Biochemist: What is the target, and what does the binder start from?

Structural biologist: The target is a PEP-CTERM protein-sorting domain-containing protein from Sphaerotilaceae, possibly just one domain of it. Every structure and outcome here is a model's prediction, and none comes from an experiment.

The target sequence is: MKTTLRQALLPRIAMSLAAAVGVPASAATLSFTASYSGIANVVEIIDSTTPVLRFETFASGMGAFDLGSYRSTDVIDMSTGAGSGSNIFTAGNGDELHGTFSVQVIPTAVANVVALVGQATFAGGTGAFSGASGSASFSGTGVFTSATSAMADLTYAGEIALVPEPGSWLLLSAGMAALLFRRAGRTPAC

The starting design, a 65-residue minibinder, is: MKLSEVKTPEEFRAYIKEKAILFIEAVKREREGEEPEPDWAEKMAAVQEAMRLFRELFPEAEEEE

Backbone model:
Amino acid sequence: MKTTLRQALLPRIAMSLAAAVGVPASAATLSFTASYSGIANVVEIIDSTTPVLRFETFASGMGAFDLGSYRSTDVIDMSTGAGSGSNIFTAGNGDELHGTFSVQVIPTAVANVVALVGQATFAGGTGAFSGASGSASFSGTGVFTSATSAMADLTYAGEIALVPEPGSWLLLSAGMAALLFRRAGRTPAC
Amino acid sequence: MKLSEVKTPEEFRAYIKEKAILFIEAVKREREGEEPEPDWAEKMAAVQEAMRLFRELFPEAEEEE
Repeated sequence: MKTTLRQALLPRIAMSLAAAVGVPASAATLSFTASYSGIANVVEIIDSTTPVLRFETFASGMGAFDLGSYRSTDVIDMSTGAGSGSNIFTAGNGDELHGTFSVQVIPTAVANVVALVGQATFAGGTGAFSGASGSASFSGTGVFTSATSAMADLTYAGEIALVPEPGSWLLLSAGMAALLFRRAGRTPAC
Repeated sequence: MKLSEVKTPEEFRAYIKEKAILFIEAVKREREGEEPEPDWAEKMAAVQEAMRLFRELFPEAEEEE
């Protein structure tokens, strides 16, 4: 009887601690801003008759959460300017934010210059960005230096929700368990 | 096809596509290491101008892109 009541209380205490550790999942929708400059290259002619090109972009700059490196790939219908792709934002510590996007190429009056507008959706990543979600609009320019290469400037603005890494609360839980273990072996020392 | 002959959104999309294909030929030659076309930027400008005119002439059709 007494042992059963004590055992029933332990699951409630553990559930309370887990609930306290889990609460931060709703804590933050944060501002996301970033600006990048780099080079976009045609890496594939997917269809010469629609026509559709694949581009690959490598860029660097300044981003929220130290996301200073950028890379993407997309496919663009060159007769409409509409396209889509995926992108990776990388922080100085190597943590990655992953996204997908749609883009519209907007014609300009300057022969070798296009404008870009689009929408990105963030869907996870690595490290600090594991479980990340959110969305951003972006705008930019492409300045073609040849038929296959353009200088690209991109500016992102939107929102991101980050959750603590599963390992962060696991490390906290492991540390709590270690303290409880040390306390059991150290209680007489008080 | 001449721009003055284009009357419908569908014909205009075909006109834009024709200009885009000409630009893609320049892309293909450059990727194959052939002599760069000196007029690649003019081909790109033709695509851009056609796209701008389409948006001005048929603004309701552009919402479906």

Biochemist: How does it sit?

Structural biologist: Two helices meet the target. On the first, binder A20, F23, I24 and V27 cover a hydrophobic patch formed by target V42, I45, P51, L53, M78 and A147. Further along, binder E30 hydrogen-bonds to the target's S146 to T148 stretch, and binder R31 to the backbone of target V43. On the second helix, W40 and M44 lie against target N112 and F144, while Q48, M51 and R52 meet the region around target P107. Each step is compared with the parent, the best design so far. Changes always name binder residues.

Biochemist: What happens with F23D+A45G+E65Q?

Structural biologist: It ranks far lower. F23 rests on target M78 and A147, whereas aspartate makes no lasting contact, and nearby binder A20 loses its packing too. G45 only grazes target A111, and Q65 loses a faint touch on target T80. Putting a charge on a hydrophobic patch is the likely cost, though glycine may also destabilize the second helix.

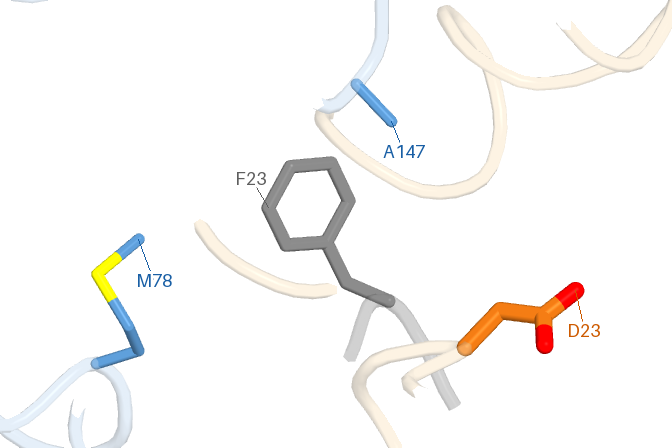
F23D beside target M78 and A147, with the old side chain gray, the new one orange and the target's residues blue. In every panel, a dashed line is a polar contact in that particular model; the text goes by what most predictions agree on, which may be fewer bonds.

Biochemist: And M44L+R52E?

Structural biologist: The rank is about the same, so the parent stays. Leucine takes over methionine's packing on target N112 and F144, one hydrophobic chain for another. E52 keeps target P107 but gives up T108 and A109, so arginine's longer reach seems dispensable here.

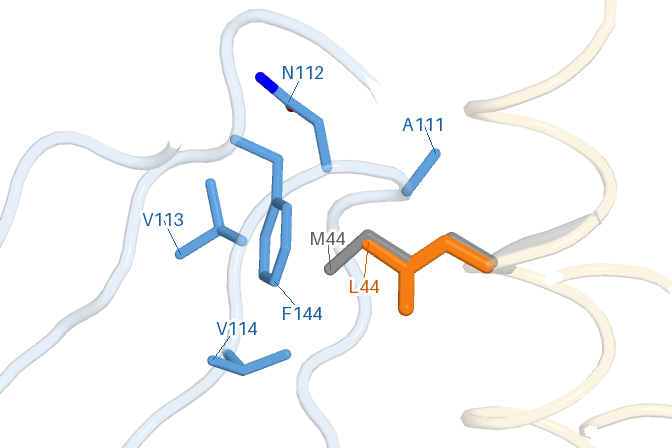
M44L with target A111 to V114 and F144.

Biochemist: What about I16L+R31E?

Structural biologist: That ranks lower. L16 still lies on target S79. R31 donates a hydrogen bond to the backbone of target V43 and leans on I45, while glutamate loses both and meets T148 instead. A carboxylate cannot donate to a backbone carbonyl, and target E44 is close by, so the charge reversal is the likelier cause.

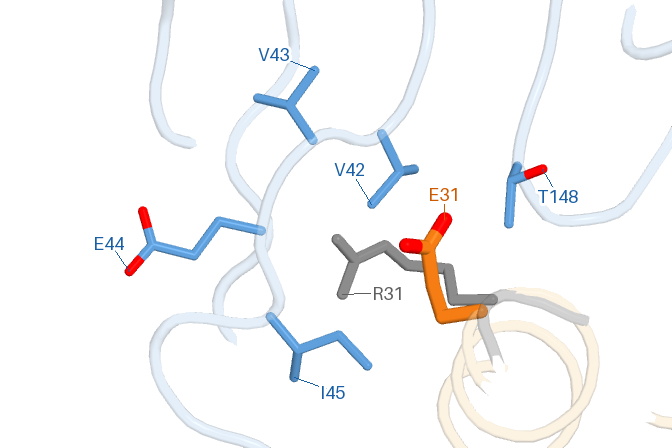
R31E with target V42 to I45 and T148.

Biochemist: How does I24V+E65Q fare?

Structural biologist: It ranks higher and becomes the parent. Valine keeps isoleucine's contacts with target P51 and L53, and trades S48 for M78. The smaller side chain may fit this hydrophobic patch more comfortably. Position 65 merely brushes target T80 before and after, but it also sheds a negative charge, so neither change can take sole credit.

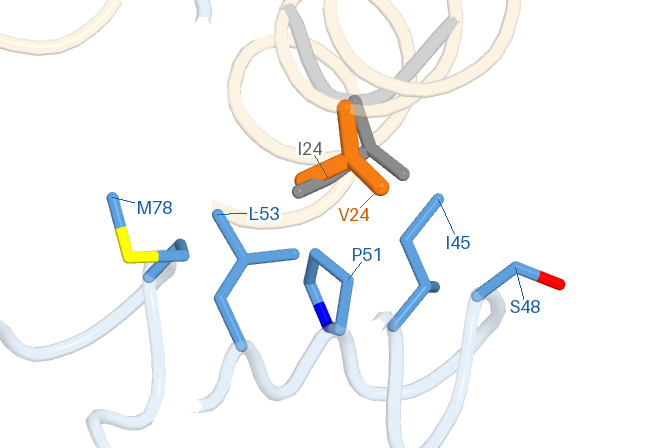
I24V among target I45, S48, P51, L53 and M78.

Biochemist: What does E30R+R31Q+P36V do?

Structural biologist: It ranks level with the parent and is not kept. R30 lies against target S146 and T148 without glutamate's hydrogen bonds. Q31 loses arginine's bonds to the backbone of target V42 and V43, and V36 loses proline's faint contact with target S146. The contacts don't explain why so much loss costs so little.

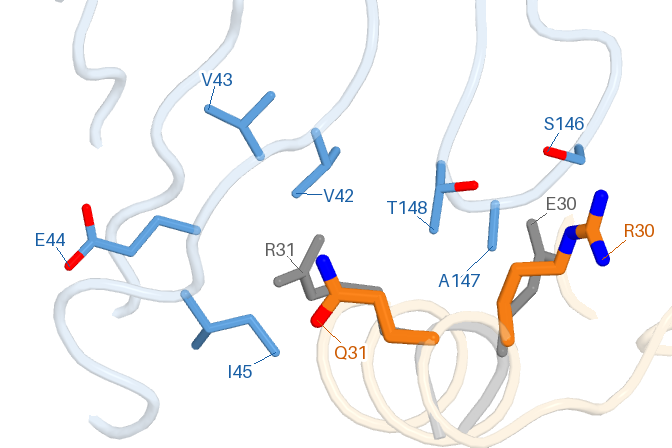
E30R and R31Q with target V42 to I45 and S146 to T148.

Biochemist: And V24F+A45Y?

Structural biologist: This step ranks far lower. F24 keeps target P51 and L53, adds I45 and S48, and loses M78. Y45 reaches target A109 as well as A111. Meanwhile binder I21, V27 and R52 each give up some packing, which suggests that the new rings displace their neighbors from the target.

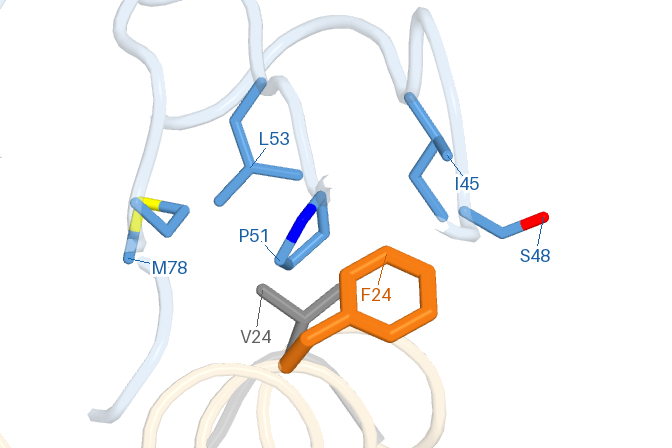
V24F with target I45, S48, P51, L53 and M78.

Biochemist: What comes of K19Q+M44F+E63A?

Structural biologist: A higher rank, making this the new parent. F44 holds methionine's contacts with target N112 and F144 and extends to V114, plausibly filling that hydrophobic spot better. Binder V24 shifts from target M78 to I45, and Q65 settles on target T80. Positions 19 and 63 have no stable contact with the target, though they could contribute through charge or helix stability.

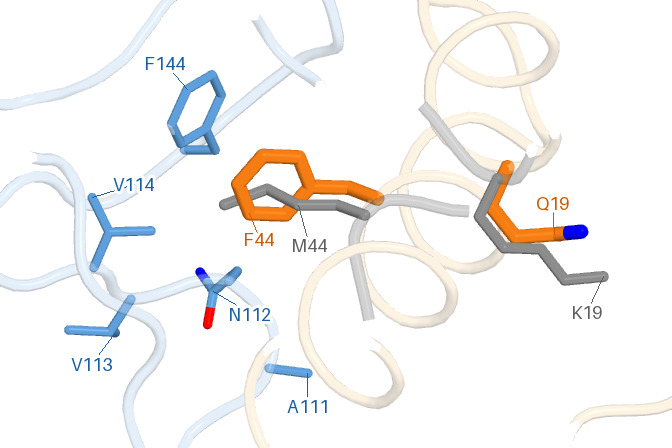
M44F and K19Q, with target A111 to V114 and F144.

Biochemist: How about I21L+A26I+W40Q?

Structural biologist: It ranks lower. L21 keeps target T49 and P51, and I26 turns a slight touch on target A147 into proper packing. But tryptophan spans target F144 to A147, and Q40 retains only S146. Binder E30 also loses packing and a backbone bond at target T148. Losing the broad ring probably matters most.

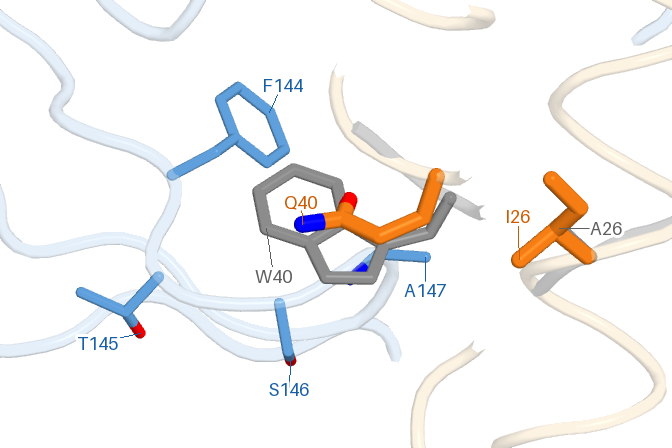
W40Q and A26I beside target F144 to A147.

Biochemist: And W40H+Q48L?

Structural biologist: The pair ranks below the parent. Histidine gains hydrogen bonds to the backbone of target T145 and S146 but no longer reaches F144. L48 keeps target P107 and adds V114. Those gains apparently don't make up for tryptophan's larger surface, although leucine's inability to hydrogen-bond at 48 could also count.

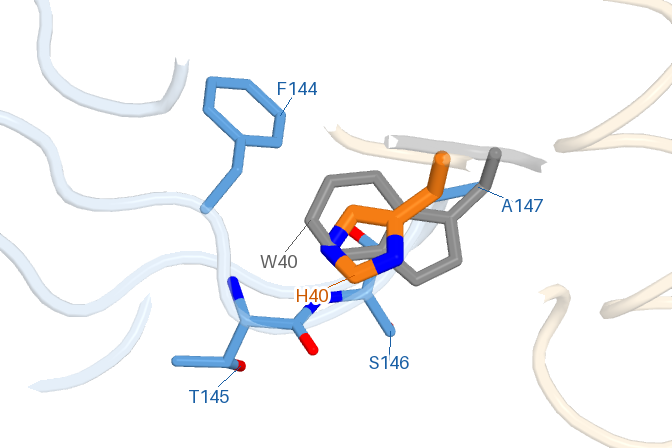
W40H beside target F144 to A147.

Biochemist: What happens with A26V+R31Q+R55K?

Structural biologist: The design ranks lower. V26, like alanine, hardly meets target A147. Q31 keeps a bond to the backbone of target V42 but loses arginine's other contacts, and K55 leaves target I106 and P107. Binder E30 also loses bonds to target S146, A147 and T148. Since R31Q appears earlier with no net cost, it is hard to blame alone.

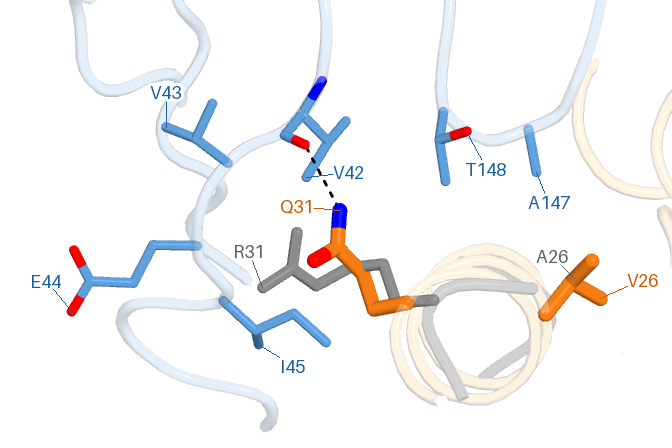
R31Q and A26V with target V42 to I45, A147 and T148.

Biochemist: What about K7R+E62A?

Structural biologist: The rank hardly moves, and the parent stands. Position 7 is in a loop and 62 in the third helix, and neither engages the target before or after.

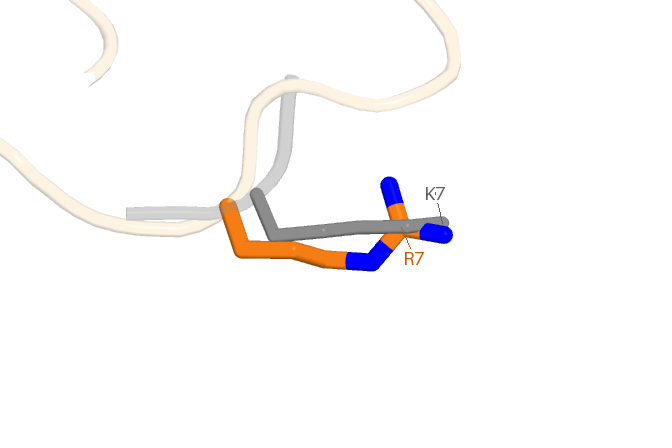
K7R, with no target residue close enough to be drawn.

Biochemist: And I21A+F44M?

Structural biologist: It ranks about the same and is not carried forward. A21 loses isoleucine's packing on target T49 and only skims S48 and P51. M44 gives up target V114, while binder W40 regains target N112 and Q48 bonds to the backbone of target T108. Neighbors may compensate, which cautions against crediting phenylalanine alone for the earlier gain.

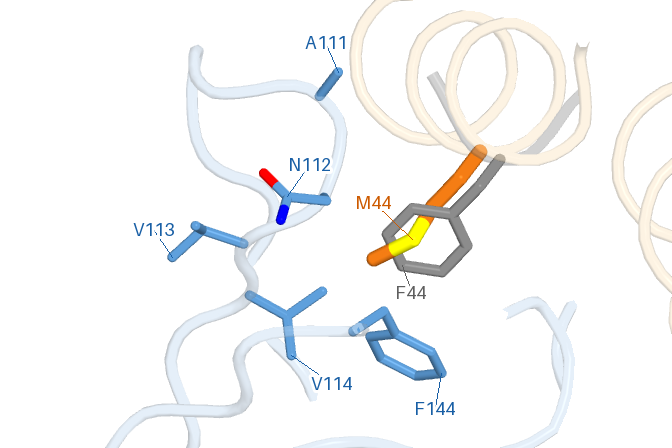
F44M with target A111 to V114 and F144.

Biochemist: How does I16Q+K17L do?

Structural biologist: It ranks far lower. Glutamine barely reaches target S79, where isoleucine sits snugly, and L17 replaces lysine against target T50. Such modest contact changes don't account for the size of the drop. Position 16 may need a hydrophobic side chain, or 17 a polar one, perhaps for the binder's own fold.

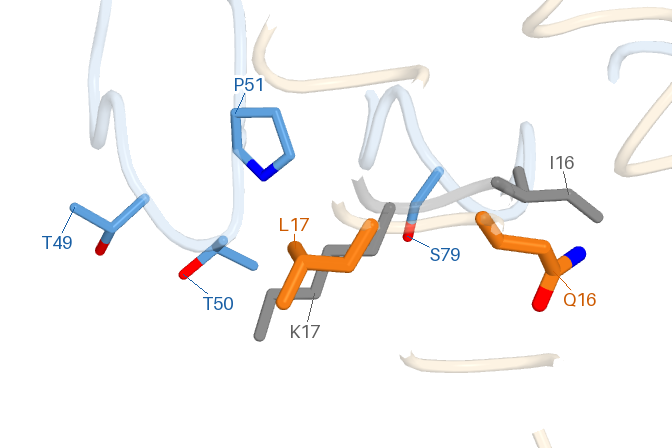
K17L and I16Q with target T49, T50, P51 and S79.

Biochemist: What does E30T+W40N give?

Structural biologist: A lower rank. Threonine still touches target T148 but makes none of glutamate's hydrogen bonds, and N40 loses tryptophan's whole footprint on target F144 to A147. Both shorter side chains withdraw from the same stretch, so their effects can't be separated, but the result fits the other replacements of W40.

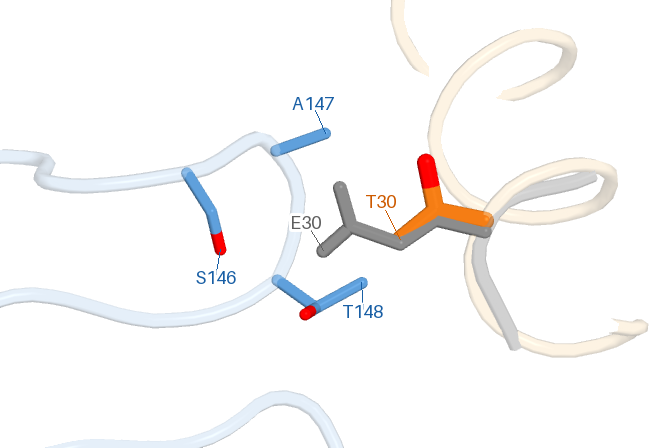
E30T beside target S146, A147 and T148.

Biochemist: And K7R+A45L+E64A?

Structural biologist: It ranks alongside the parent, which stays. Positions 7 and 64 remain clear of the target, and L45 loses only alanine's marginal contact with target A111. Binder Q48 gains bonds to the backbone of target N112 and V113, while R55 leaves target P107. Position 45 seems peripheral enough to accept leucine.

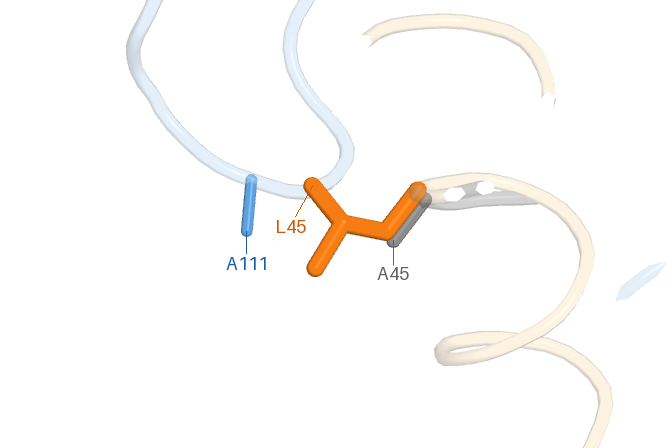
A45L near target A111.

Biochemist: What about V27T+W40K+Q48R?

Structural biologist: It ranks far lower, and no reliable binding arrangement is predicted, so there are no new contacts to read. In the parent, V27 nestles among target V42, I45, L53 and A147, W40 covers target F144 to A147, and Q48 lies on target P107. A hydroxyl in that hydrophobic cluster, plus two positive charges, plausibly undermines both helices' contacts at once.

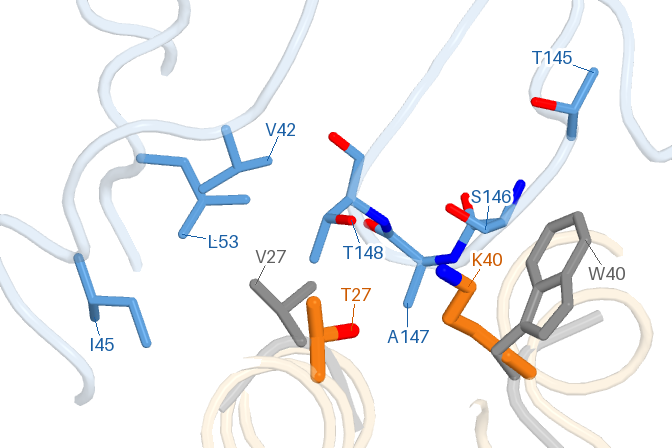
V27T and W40K, with the variant laid onto the parent's pose, near target V42, I45, L53 and T145 to T148.

Biochemist: How does V27L+R55N fare?

Structural biologist: That one ranks lower. Leucine keeps target V42, I45 and A147 but swaps L53 for T148, and N55 loses target I106 and only grazes P107. Binder F23 leaves target M78, and E30 loses its backbone bonds to target A147 and T148. Leucine may be too long for this spot, though the shorter residue at 55 could contribute.

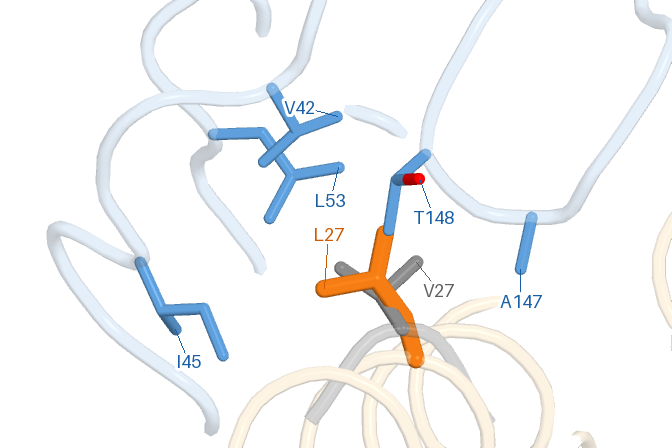
V27L among target V42, I45, L53, A147 and T148.

Biochemist: And V24F+R52Y?

Structural biologist: It ranks lower as well. F24 adds target S48, V52 and M78 to valine's contacts, but binder F23 loses target M78 and V27 loses target V42. Y52 keeps target P107 and T108, without arginine's backbone bond or its reach to A109. As before, a ring at 24 seems to gain contacts at its neighbors' expense.

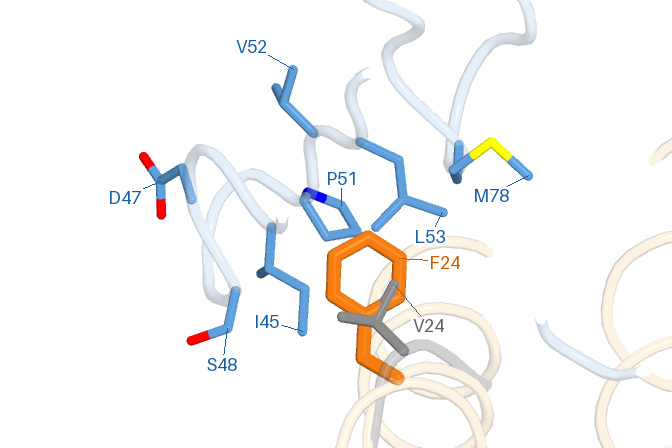
V24F with target I45, D47, S48, P51, V52, L53 and M78.

Biochemist: Which design comes out best overall?

Structural biologist: The one carrying K19Q+I24V+M44F+E63A+E65Q. It ranks higher than the start and its predicted interface is confident, though whether it really binds is unknown.

Its sequence is: MKLSEVKTPEEFRAYIKEQAILFVEAVKREREGEEPEPDWAEKFAAVQEAMRLFRELFPEAEAEQ

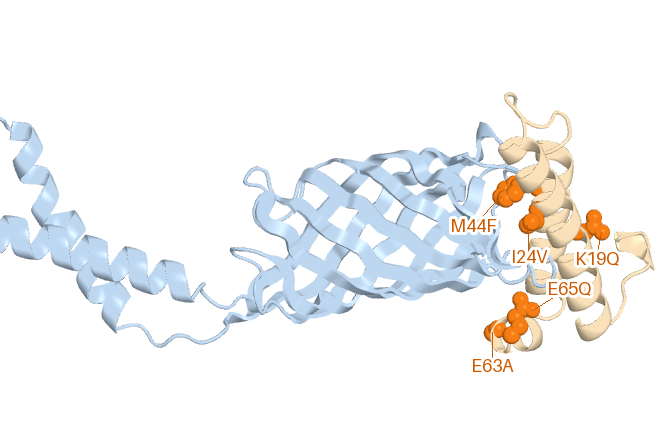
The whole final complex, with the target pale blue, the binder pale orange and the side chains that differ from the start as orange spheres.

Biochemist: So what does this target want from a binder?

Structural biologist: Every step combines changes, so these preferences are inferred. On the first helix, the predictions favor closely fitted hydrophobic side chains: phenylalanine at 23 against target M78 and A147, and compact valines at 24 and 27 over target I45 and L53. They also favor keeping I16 and K17 together. E30 and R31 supply hydrogen bonds at the edge of that patch, though one alternative combination ranks equally well.

On the second helix, they favor tryptophan at 40 across target F144 to A147, since every step replacing it ranks lower. Position 44 suits a hydrophobic residue against target N112 and F144, with phenylalanine, methionine and leucine all workable. Binder Q48, M51, R52 and R55 gather around target P107, where individual contacts appear more flexible.

The predictions argue against a negative charge at 23 or 31, extra bulk at 24 or 27, a polar residue at 27, and smaller polar replacements for W40. They favor side chains that fit without displacing their neighbors over ones that simply touch more of the target.